# Interface edits in a nanobody against the Fusobacterium ATP synthase epsilon chain

The target is the ATP synthase epsilon chain from Fusobacterium.

Target sequence: MATSFMVKVVTPTKVVLEQEADFLLVRTTEGDMGILGNHFPLVAALADGQMKIRKDKREKFFRVEGGFIEISNNQVTILSNQAYPQEERVI

Starting nanobody, numbered sequentially rather than by an antibody scheme: QVQLVETGGGLVQPGGSLRLSCTASGFTFSDYAMNWVRQAPGKGLEWLSLIFPFEIDTSYADSVKGRFTISRDNAKNTLYLQMNSLQPDDTAVYFCARNKEGFFVSSLRGIDHWGQGTQVTVSS

A model of the two together, with the target as the first chain:
Amino acid sequence: MATSFMVKVVTPTKVVLEQEADFLLVRTTEGDMGILGNHFPLVAALADGQMKIRKDKREKFFRVEGGFIEISNNQVTILSNQAYPQEERVI
Amino acid sequence: QVQLVETGGGLVQPGGSLRLSCTASGFTFSDYAMNWVRQAPGKGLEWLSLIFPFEIDTSYADSVKGRFTISRDNAKNTLYLQMNSLQPDDTAVYFCARNKEGFFVSSLRGIDHWGQGTQVTVSS
């Protein structure tokens, strides 16, 4: 039973992504972090790395460079210096 | 009750390979992220790798990246660690460990249950 949550990725110049997800994987300064719906509130610093967002069977990959992730109220906001898409696939 | 039982440890020569297995019971295995952790003689715990509930999502410590491969078979309730290019400083007790439900971080902080460990000794 996957609970969806909203993911918004923002850089200083634009909103790069705003979509629902049932799984989000990011790289933080303390290690990789996987996020499911109804995650407890959290702020963590991001390391440069790949972000993966999955909804149903579709995965999208992004390069994310620095910034912070904020989780609250079943919503995830990523504030990043630079973020851009890499690939998509169906699993 | 949660049970994690590691097997596959043993003595191996430097440069060799070994595959560890961990059989899980007492919980819905496919709902949990799983870890391998090791403790070298006289040292603290070292987190090595995590595989998320989905079989394709993994994370590794830099010390083992490229040499170790974590995998899982949810149908068999089994976690695996393939270890290649083993060196004497890989000698340790290796533990299978389960993450807390809903908290999937690639560090010791996420772990709520441990196996008893299996000894790996790398020596000529």
């Amino acid at each position: 039973m996957a609970t969806s949550f909203m993911v918004k990725v923002v850089t200083p110049t634009k909103v790069v992504l705003e979509q629902e997800a049932d799984f989000l994987l990011v790289r933080t300064t303390e290690g990789d972090m996987g996020i499911l719906g109804n995650h407890f509130p959290l702020v963590a610093a991001l390391a440069d790395g790949q972000m993966k967002i999955r909804k149903d069977k579709r995965e999208k990959f992004f390069r994310v460079e620095g910034g912070f992730i904020e989780i609250s109220n079943n919503q995830v906001t990523i504030l990043s210096n630079q973020a851009y898409p890499q690939e998509e696939r169906v699993i | 009750q949660v049970q994690l039982v590691e097997t596959g440890g043993g003595l191996v020569q430097p440069g060799g390979s070994l595959r560890l297995s961990c059989t899980a019971s007492g919980f819905t295995f496919s709902d949990y992220a799983m870890n391998w952790v090791r403790q070298a003689p006289g040292k603290g715990l070292e987190w090595l790798s995590l595989i998320f509930p989905f079989e394709i999502d993994t994370s590794y410590a830099d010390s083992v990246k490229g040499r170790f491969t974590i995998s899982r078979d949810n149908a068999k309730n089994t976690l695996y660690l393939q270890m290649n290019s083993l060196q004497p400083d890989d000698t340790a007790v290796y533990f299978c460990a389960r993450n807390k439900e809903g908290f999937f971080v690639s560090s010791l902080r996420g772990i709520d249950h441990w196996g008893q460990g299996t000894q790996v000794t790398v020596s000529s």

All structures and binding effects described here are computed estimates and would need to be confirmed by experiment.

## 1. F103L

Binder Phe103, in CDR3, rests against target Phe40, and this candidate replaces it with leucine. For the F103L variant, the predicted strength of binding stays about the same. Leu103 still meets Phe40, which suggests that an aliphatic side chain can supply the hydrophobic contact in this background. The starting design remains the reference, the best design so far and the basis of the next candidate.

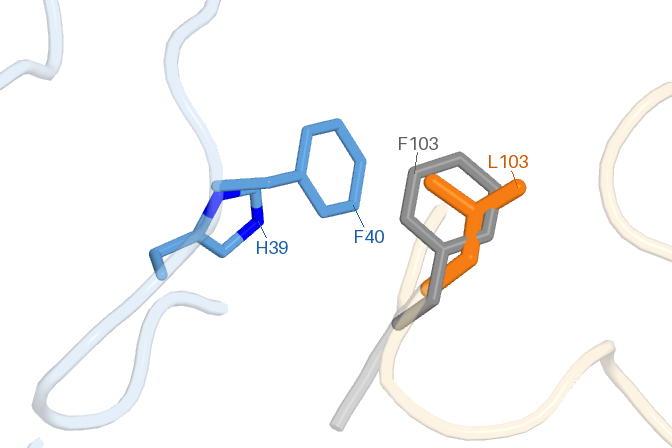
F103L near target His39 and Phe40, with the old side chain in gray, the new one in orange and target residues in blue. Each close-up shows one of several predicted models, with close polar atoms joined by dashes; the text goes by what most predictions agree on, which may be fewer bonds.

## 2. F104Y

This edit adds a hydroxyl to CDR3 Phe104, which lies against target Gly34 and Leu36 and shares a backbone hydrogen bond with Gly34. The computed verdict on F104Y is neutral, and the reference stands. Tyr104 makes the same contacts, so the hydroxyl appears to be tolerated without adding anything useful.

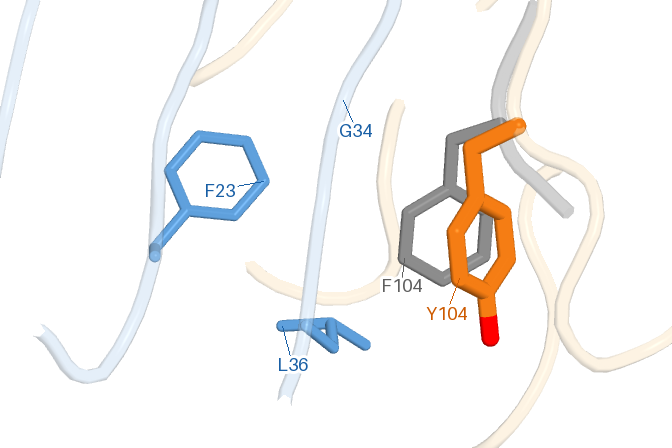
F104Y with target Phe23, Gly34 and Leu36.

## 3. S106R

Arginine replaces CDR3 Ser106, which sits against target Asp32 and hydrogen bonds to its backbone through both main chain and side chain. Compared with the reference, the binder carrying S106R shows a loss of predicted affinity and is set aside. The complex cannot be modelled reliably. Although arginine complements the charge of aspartate, it is probably too large for a spot where the backbones approach so closely.

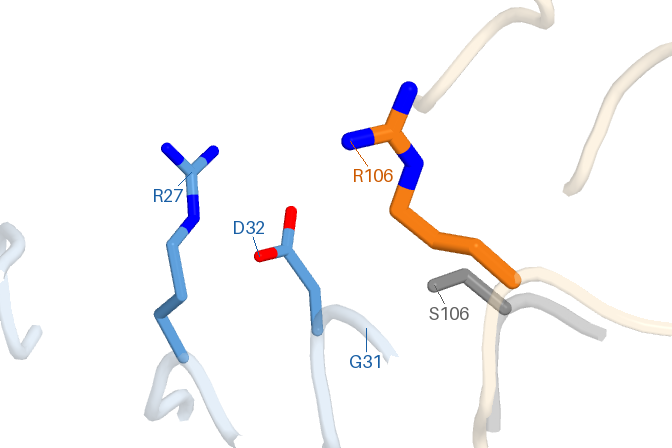
S106R with target Arg27, Gly31 and Asp32.

## 4. V105F

CDR3 Val105, which only grazes target Asp32, becomes phenylalanine. For the V105F variant, the predicted strength of binding shrinks, and the reference keeps valine. No dependable binding geometry emerges, so the cause is uncertain, but a rigid aromatic ring may be hard to accommodate here.

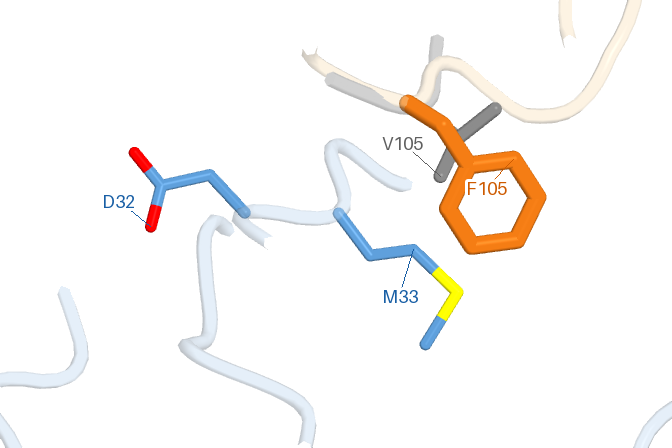
V105F with target Asp32 and Met33.

## 5. V105I

The same Val105, with its marginal contact to target Asp32, is lengthened by one carbon to isoleucine. The computed verdict on V105I is favorable, and this candidate becomes the reference. Ile105 reaches target Glu30, and binder Ser107 gains a hydrogen bond to that glutamate. The modest extension plausibly fills space and settles the loop while keeping valine's branched shape.

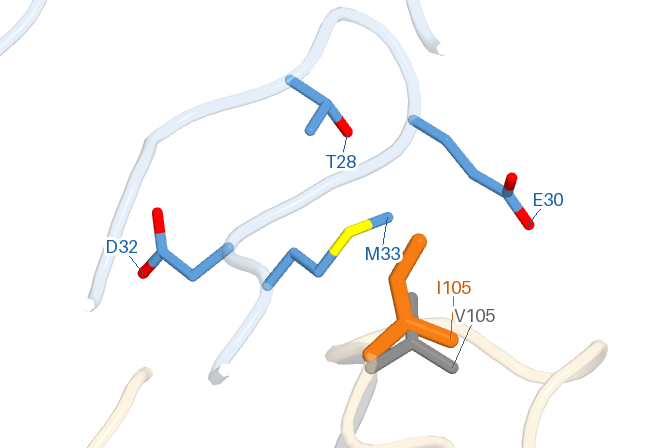
V105I with target Thr28, Glu30, Asp32 and Met33.

## 6. I105Y

Tyrosine takes the place of binder Ile105, which contacts target Glu30. Relative to the reference, I105Y shows a loss of predicted affinity, so isoleucine stays. Tyr105 lies against target Met33 instead, and the hydrogen bond from binder Ser107 to Glu30 disappears. Together with V105F, this suggests that aromatic bulk at position 105 displaces the loop.

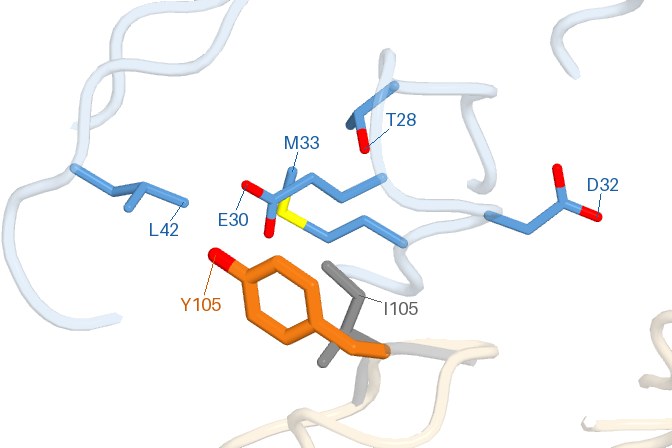
I105Y with target Thr28, Glu30, Asp32, Met33 and Leu42.

## 7. S59Y

In CDR2, Ser59 touches target Asp32 and hydrogen bonds to it; here it becomes tyrosine. For the S59Y variant, the predicted strength of binding shrinks sharply, and the edit is dropped. The binder cannot be placed with confidence. Tyrosine retains a hydroxyl but carries it on a long ring, probably overshooting Asp32 and crowding the interface.

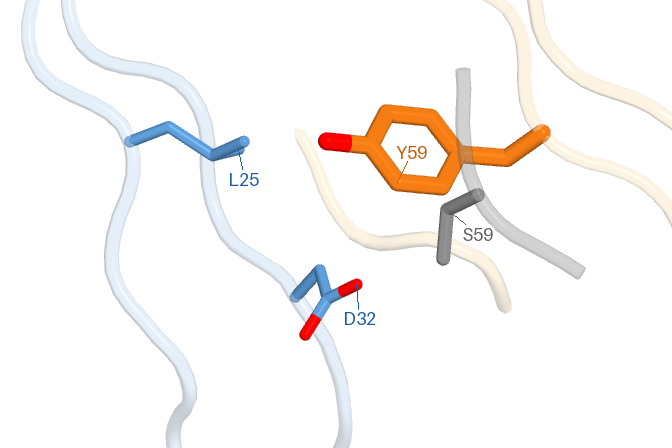
S59Y with target Leu25 and Asp32.

## 8. S106A

This edit removes the hydroxyl through which binder Ser106 bonds to the backbone of target Asp32. The computed verdict on S106A is favorable, and it joins V105I in the reference. Ala106 keeps the main-chain hydrogen bond and close contact with Asp32, while binder Ile105 shifts from target Glu30 to Gly31 and Met33. Burying a hydroxyl means stripping away its water, and the serine's bond may not have repaid that cost.

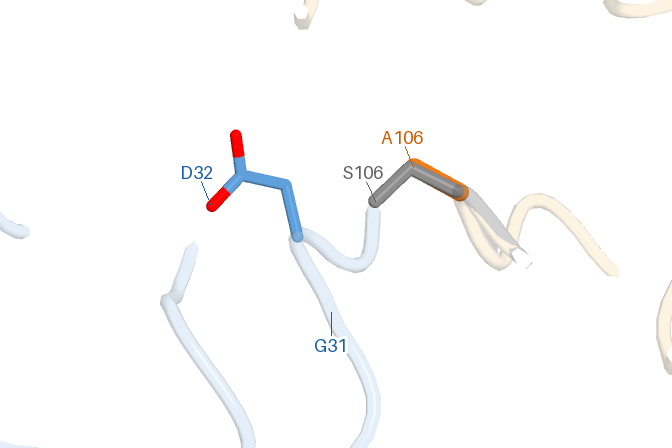
S106A with target Gly31 and Asp32.

## 9. D57P

Proline replaces CDR2 Asp57, which rests on target Phe23 and forms salt bridges with Lys52 and Arg54, close to the like-charged Glu59. Compared with the reference, the binder carrying D57P shows a large loss of predicted affinity and is not retained. Its position on the target is unresolved. Proline removes the charge needed for the salt bridges and restricts the backbone, and either change could be responsible.

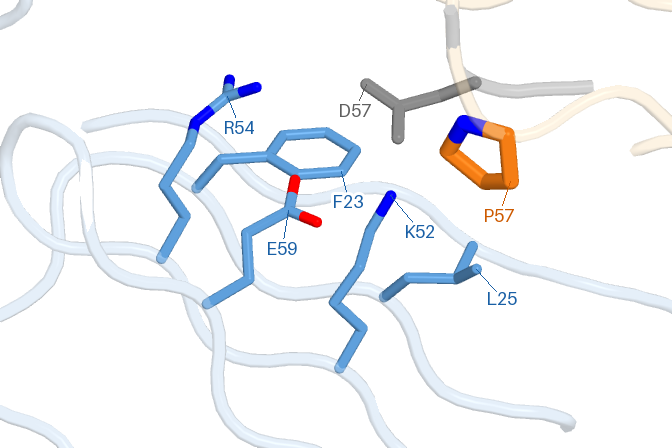
D57P with target Phe23, Leu25, Lys52, Arg54 and Glu59.

## 10. S59N

Binder Ser59, the hydrogen-bond partner of target Asp32, becomes asparagine. For the S59N variant, the expected strength of binding falls steeply, and serine is kept. No trustworthy model of the complex results. Both asparagine and tyrosine can donate hydrogen bonds, so the position seems to need serine's small size and short reach as well as its polarity.

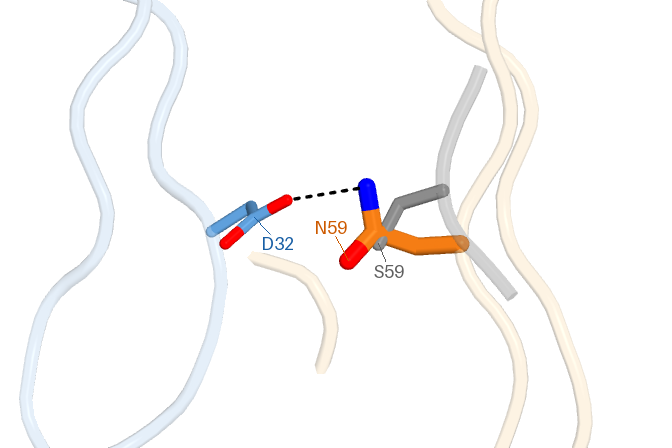
S59N with target Asp32.

## 11. F52Y

CDR2 Phe52, which in the reference covers target Phe23, Leu25, Met33 and Gly34, gains a hydroxyl. The computed verdict on F52Y is favorable, and the reference now carries F52Y/V105I/S106A. Tyr52 keeps these contacts except Met33, while binder Ile105 regains target Glu30 and leaves Gly31. The ring apparently still suits this hydrophobic patch, but no new hydrogen bond appears, and the contacts do not clearly explain the gain.

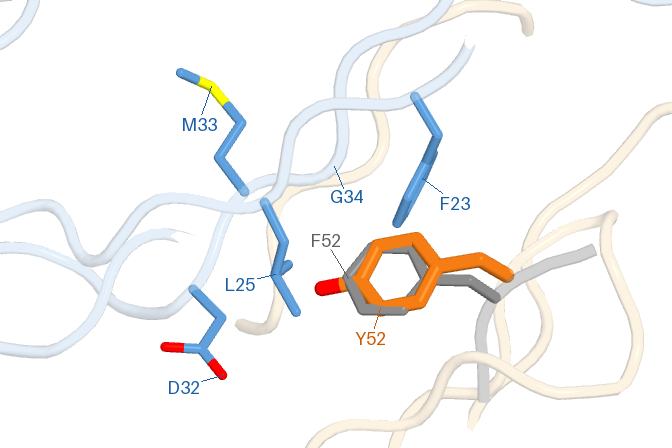
F52Y with target Phe23, Leu25, Asp32, Met33 and Gly34.

## 12. I56D

Aspartate replaces CDR2 Ile56, which leans on target Arg54. Against the reference, I56D shows a large loss of predicted affinity and is discarded. Asp56 has no lasting contact with the target, and binder Ile105 loses target Glu30. Isoleucine probably offers a nonpolar surface for the arginine side chain to lie against, whereas the carboxylate seems poorly placed to form a salt bridge.

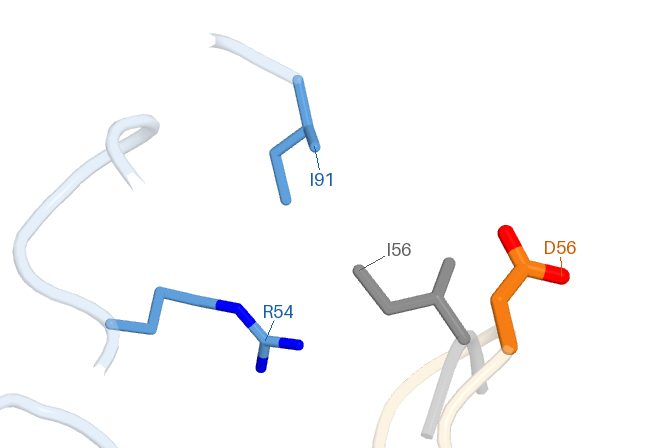
I56D with target Arg54 and Ile91.

## 13. T58P

CDR2 Thr58, which makes no consistent contact with the target, becomes proline. For the T58P variant, the predicted strength of binding shrinks greatly, leaving the reference unchanged. Pro58 also stays clear of the target. Binder Ile56 picks up target Phe23, but binder Tyr52 loses Phe23, Leu25 and Gly34. Proline likely distorts the backbone that holds the tyrosine in place.

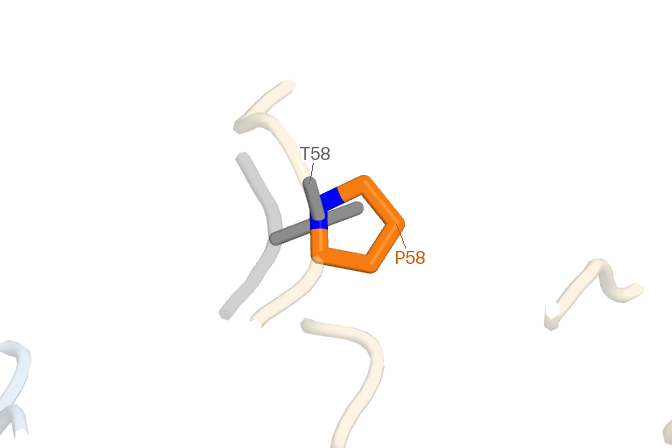
T58P, with no target residue near enough to be drawn.

## 14. Y52L

Leucine replaces binder Tyr52, whose ring lies across target Phe23, Leu25 and Gly34. The computed verdict on Y52L is strongly unfavorable, and tyrosine stays. The candidate has no well-defined binding mode. Since phenylalanine and tyrosine both occupy this patch, a broad, flat ring appears to matter more than hydrophobicity alone.

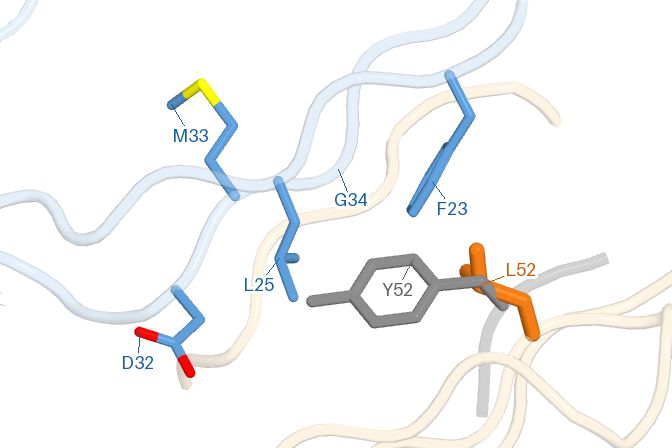
Y52L with target Phe23, Leu25, Asp32, Met33 and Gly34.

## 15. F103L

Binder Phe103, still against target Phe40, again becomes leucine, now in the F52Y/V105I/S106A background. Compared with this reference, the binder carrying F103L shows a large loss of predicted affinity and is set aside. Leu103 only brushes Phe40, binder Ile105 loses target Met33, and binder Ser107 loses both its hydrogen bond and its packing with target Glu30. The same edit is neutral in candidate 1, so the edited binder may depend more on the ring to position CDR3.

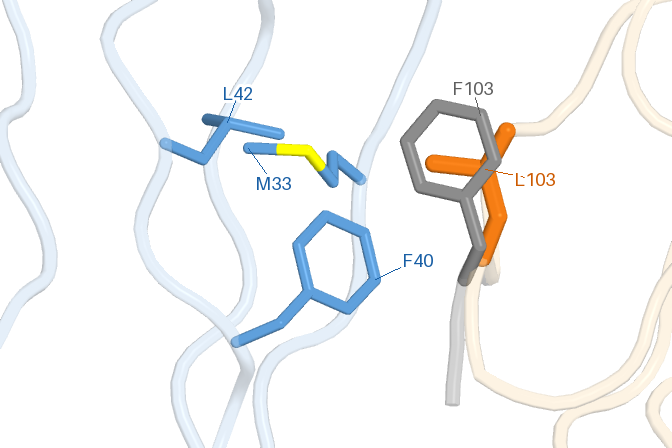
F103L with target Met33, Phe40 and Leu42.

## 16. R109L

CDR3 Arg109, which lies alongside target Glu30 and forms a salt bridge with it, becomes leucine. For the R109L variant, the modelled strength of binding declines, and arginine is retained. Leu109 still touches Glu30 but cannot pair with its charge. Binder Ser107 also releases Glu30, and binder Ile105 leaves target Met33, suggesting that the salt bridge helps organize the neighboring loop.

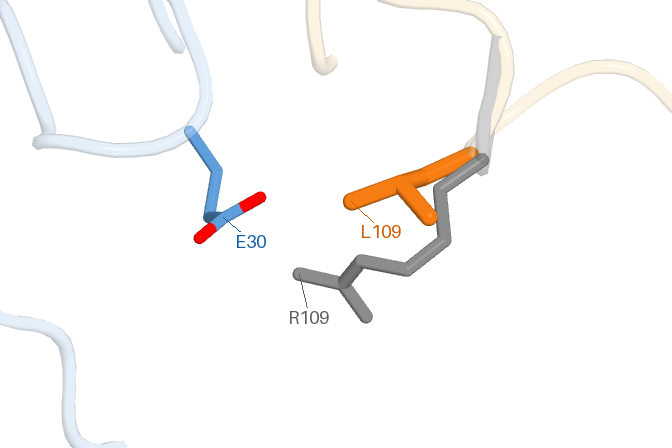
R109L with target Glu30.

## 17. D57K

This edit reverses the charge of binder Asp57, which touches target Phe23 and pairs with Lys52 and Arg54 near Glu59. The computed verdict on D57K is strongly unfavorable, and the reference holds. No reliable bound arrangement is found. Repulsion from Lys52 and Arg54 probably outweighs any attraction to Glu59, and, as with D57P, the original salt bridges cannot form.

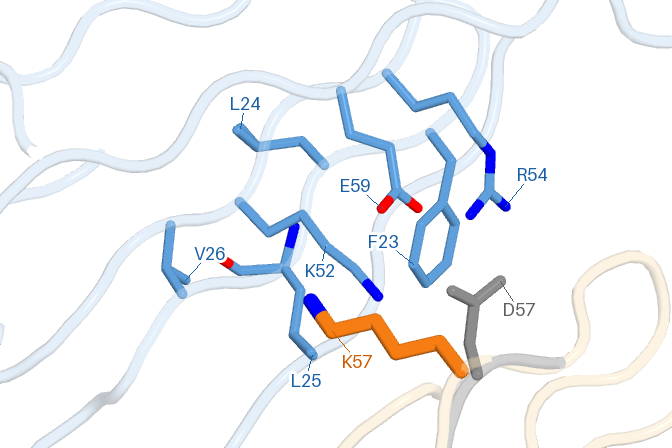
D57K laid onto the reference pose, with nearby target residues including Phe23, Lys52, Arg54 and Glu59.

## 18. T58Y

Tyrosine replaces binder Thr58, which has no stable partner on the target. Relative to the reference, T58Y shows a loss of predicted affinity and is not carried forward. Tyr58 finds no partner either, so the contacts leave the result unexplained. One possibility, consistent with T58P, is that threonine supports the local shape of CDR2.

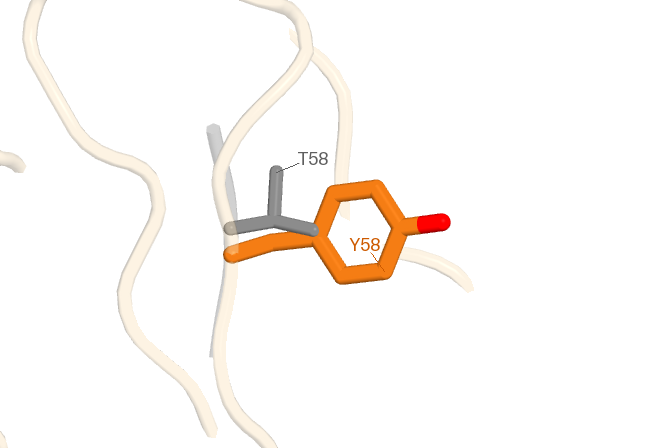
T58Y, with no target residue close enough to appear.

## 19. A106R

Binder Ala106, which sits against target Asp32 and shares a backbone hydrogen bond with it, becomes arginine. For the A106R variant, the predicted strength of binding drops sharply, and alanine remains. As with S106R, the complex cannot be modelled with confidence, again suggesting too little room for a long side chain.

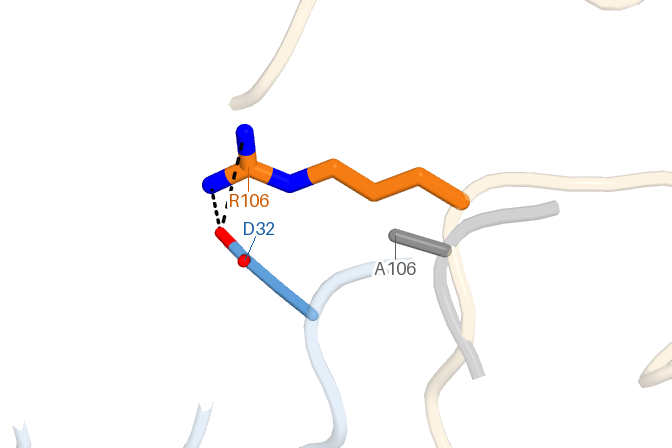
A106R with target Asp32.

## Final design and what the target favors

The best design is candidate 11, carrying F52Y/V105I/S106A. Its predicted binding is far better than that of the starting nanobody, and its interface is modelled with confidence.

Final sequence: QVQLVETGGGLVQPGGSLRLSCTASGFTFSDYAMNWVRQAPGKGLEWLSLIYPFEIDTSYADSVKGRFTISRDNAKNTLYLQMNSLQPDDTAVYFCARNKEGFFIASLRGIDHWGQGTQVTVSS

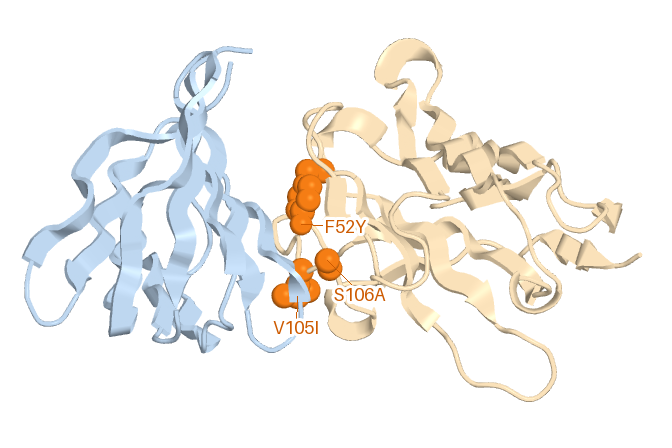
The final complex, with the target in pale blue, the binder in pale orange and the F52Y/V105I/S106A side chains as orange spheres.

In CDR2, the predictions favor an aromatic ring at position 52, tyrosine ahead of phenylalanine, over target Phe23, Leu25 and Gly34. Binder Phe54, which is not varied, adds contacts with target Phe23 and Leu36. Nonpolar Ile56 suits the side of target Arg54, acidic Asp57 pairs with target Lys52 and Arg54, and small, polar Ser59 bonds to target Asp32. Threonine is preferred at 58 despite its lack of direct contact.

In CDR3, the models show the backbones of positions 104 and 106 bonded to target strand residues Gly34 and Asp32, respectively. Around these bonds, the predictions favor phenylalanine at 103 against target Phe40, either phenylalanine or tyrosine at 104 against Leu36, isoleucine at 105 against Glu30 and Met33, and alanine at 106. Binder Ser107 and Arg109 hold target Glu30 through a hydrogen bond and a salt bridge.

The predictions disfavor larger side chains at binder position 59, arginine at 106, aromatic rings at 105, proline at 57 or 58, tyrosine at 58, aspartate at 56, and removal of the complementary charge at 57 or 109. They also disfavor leucine in place of the ring at 52 and, once the rest of the interface has been edited, at 103, so a substitution tolerated in one background needs checking again in another.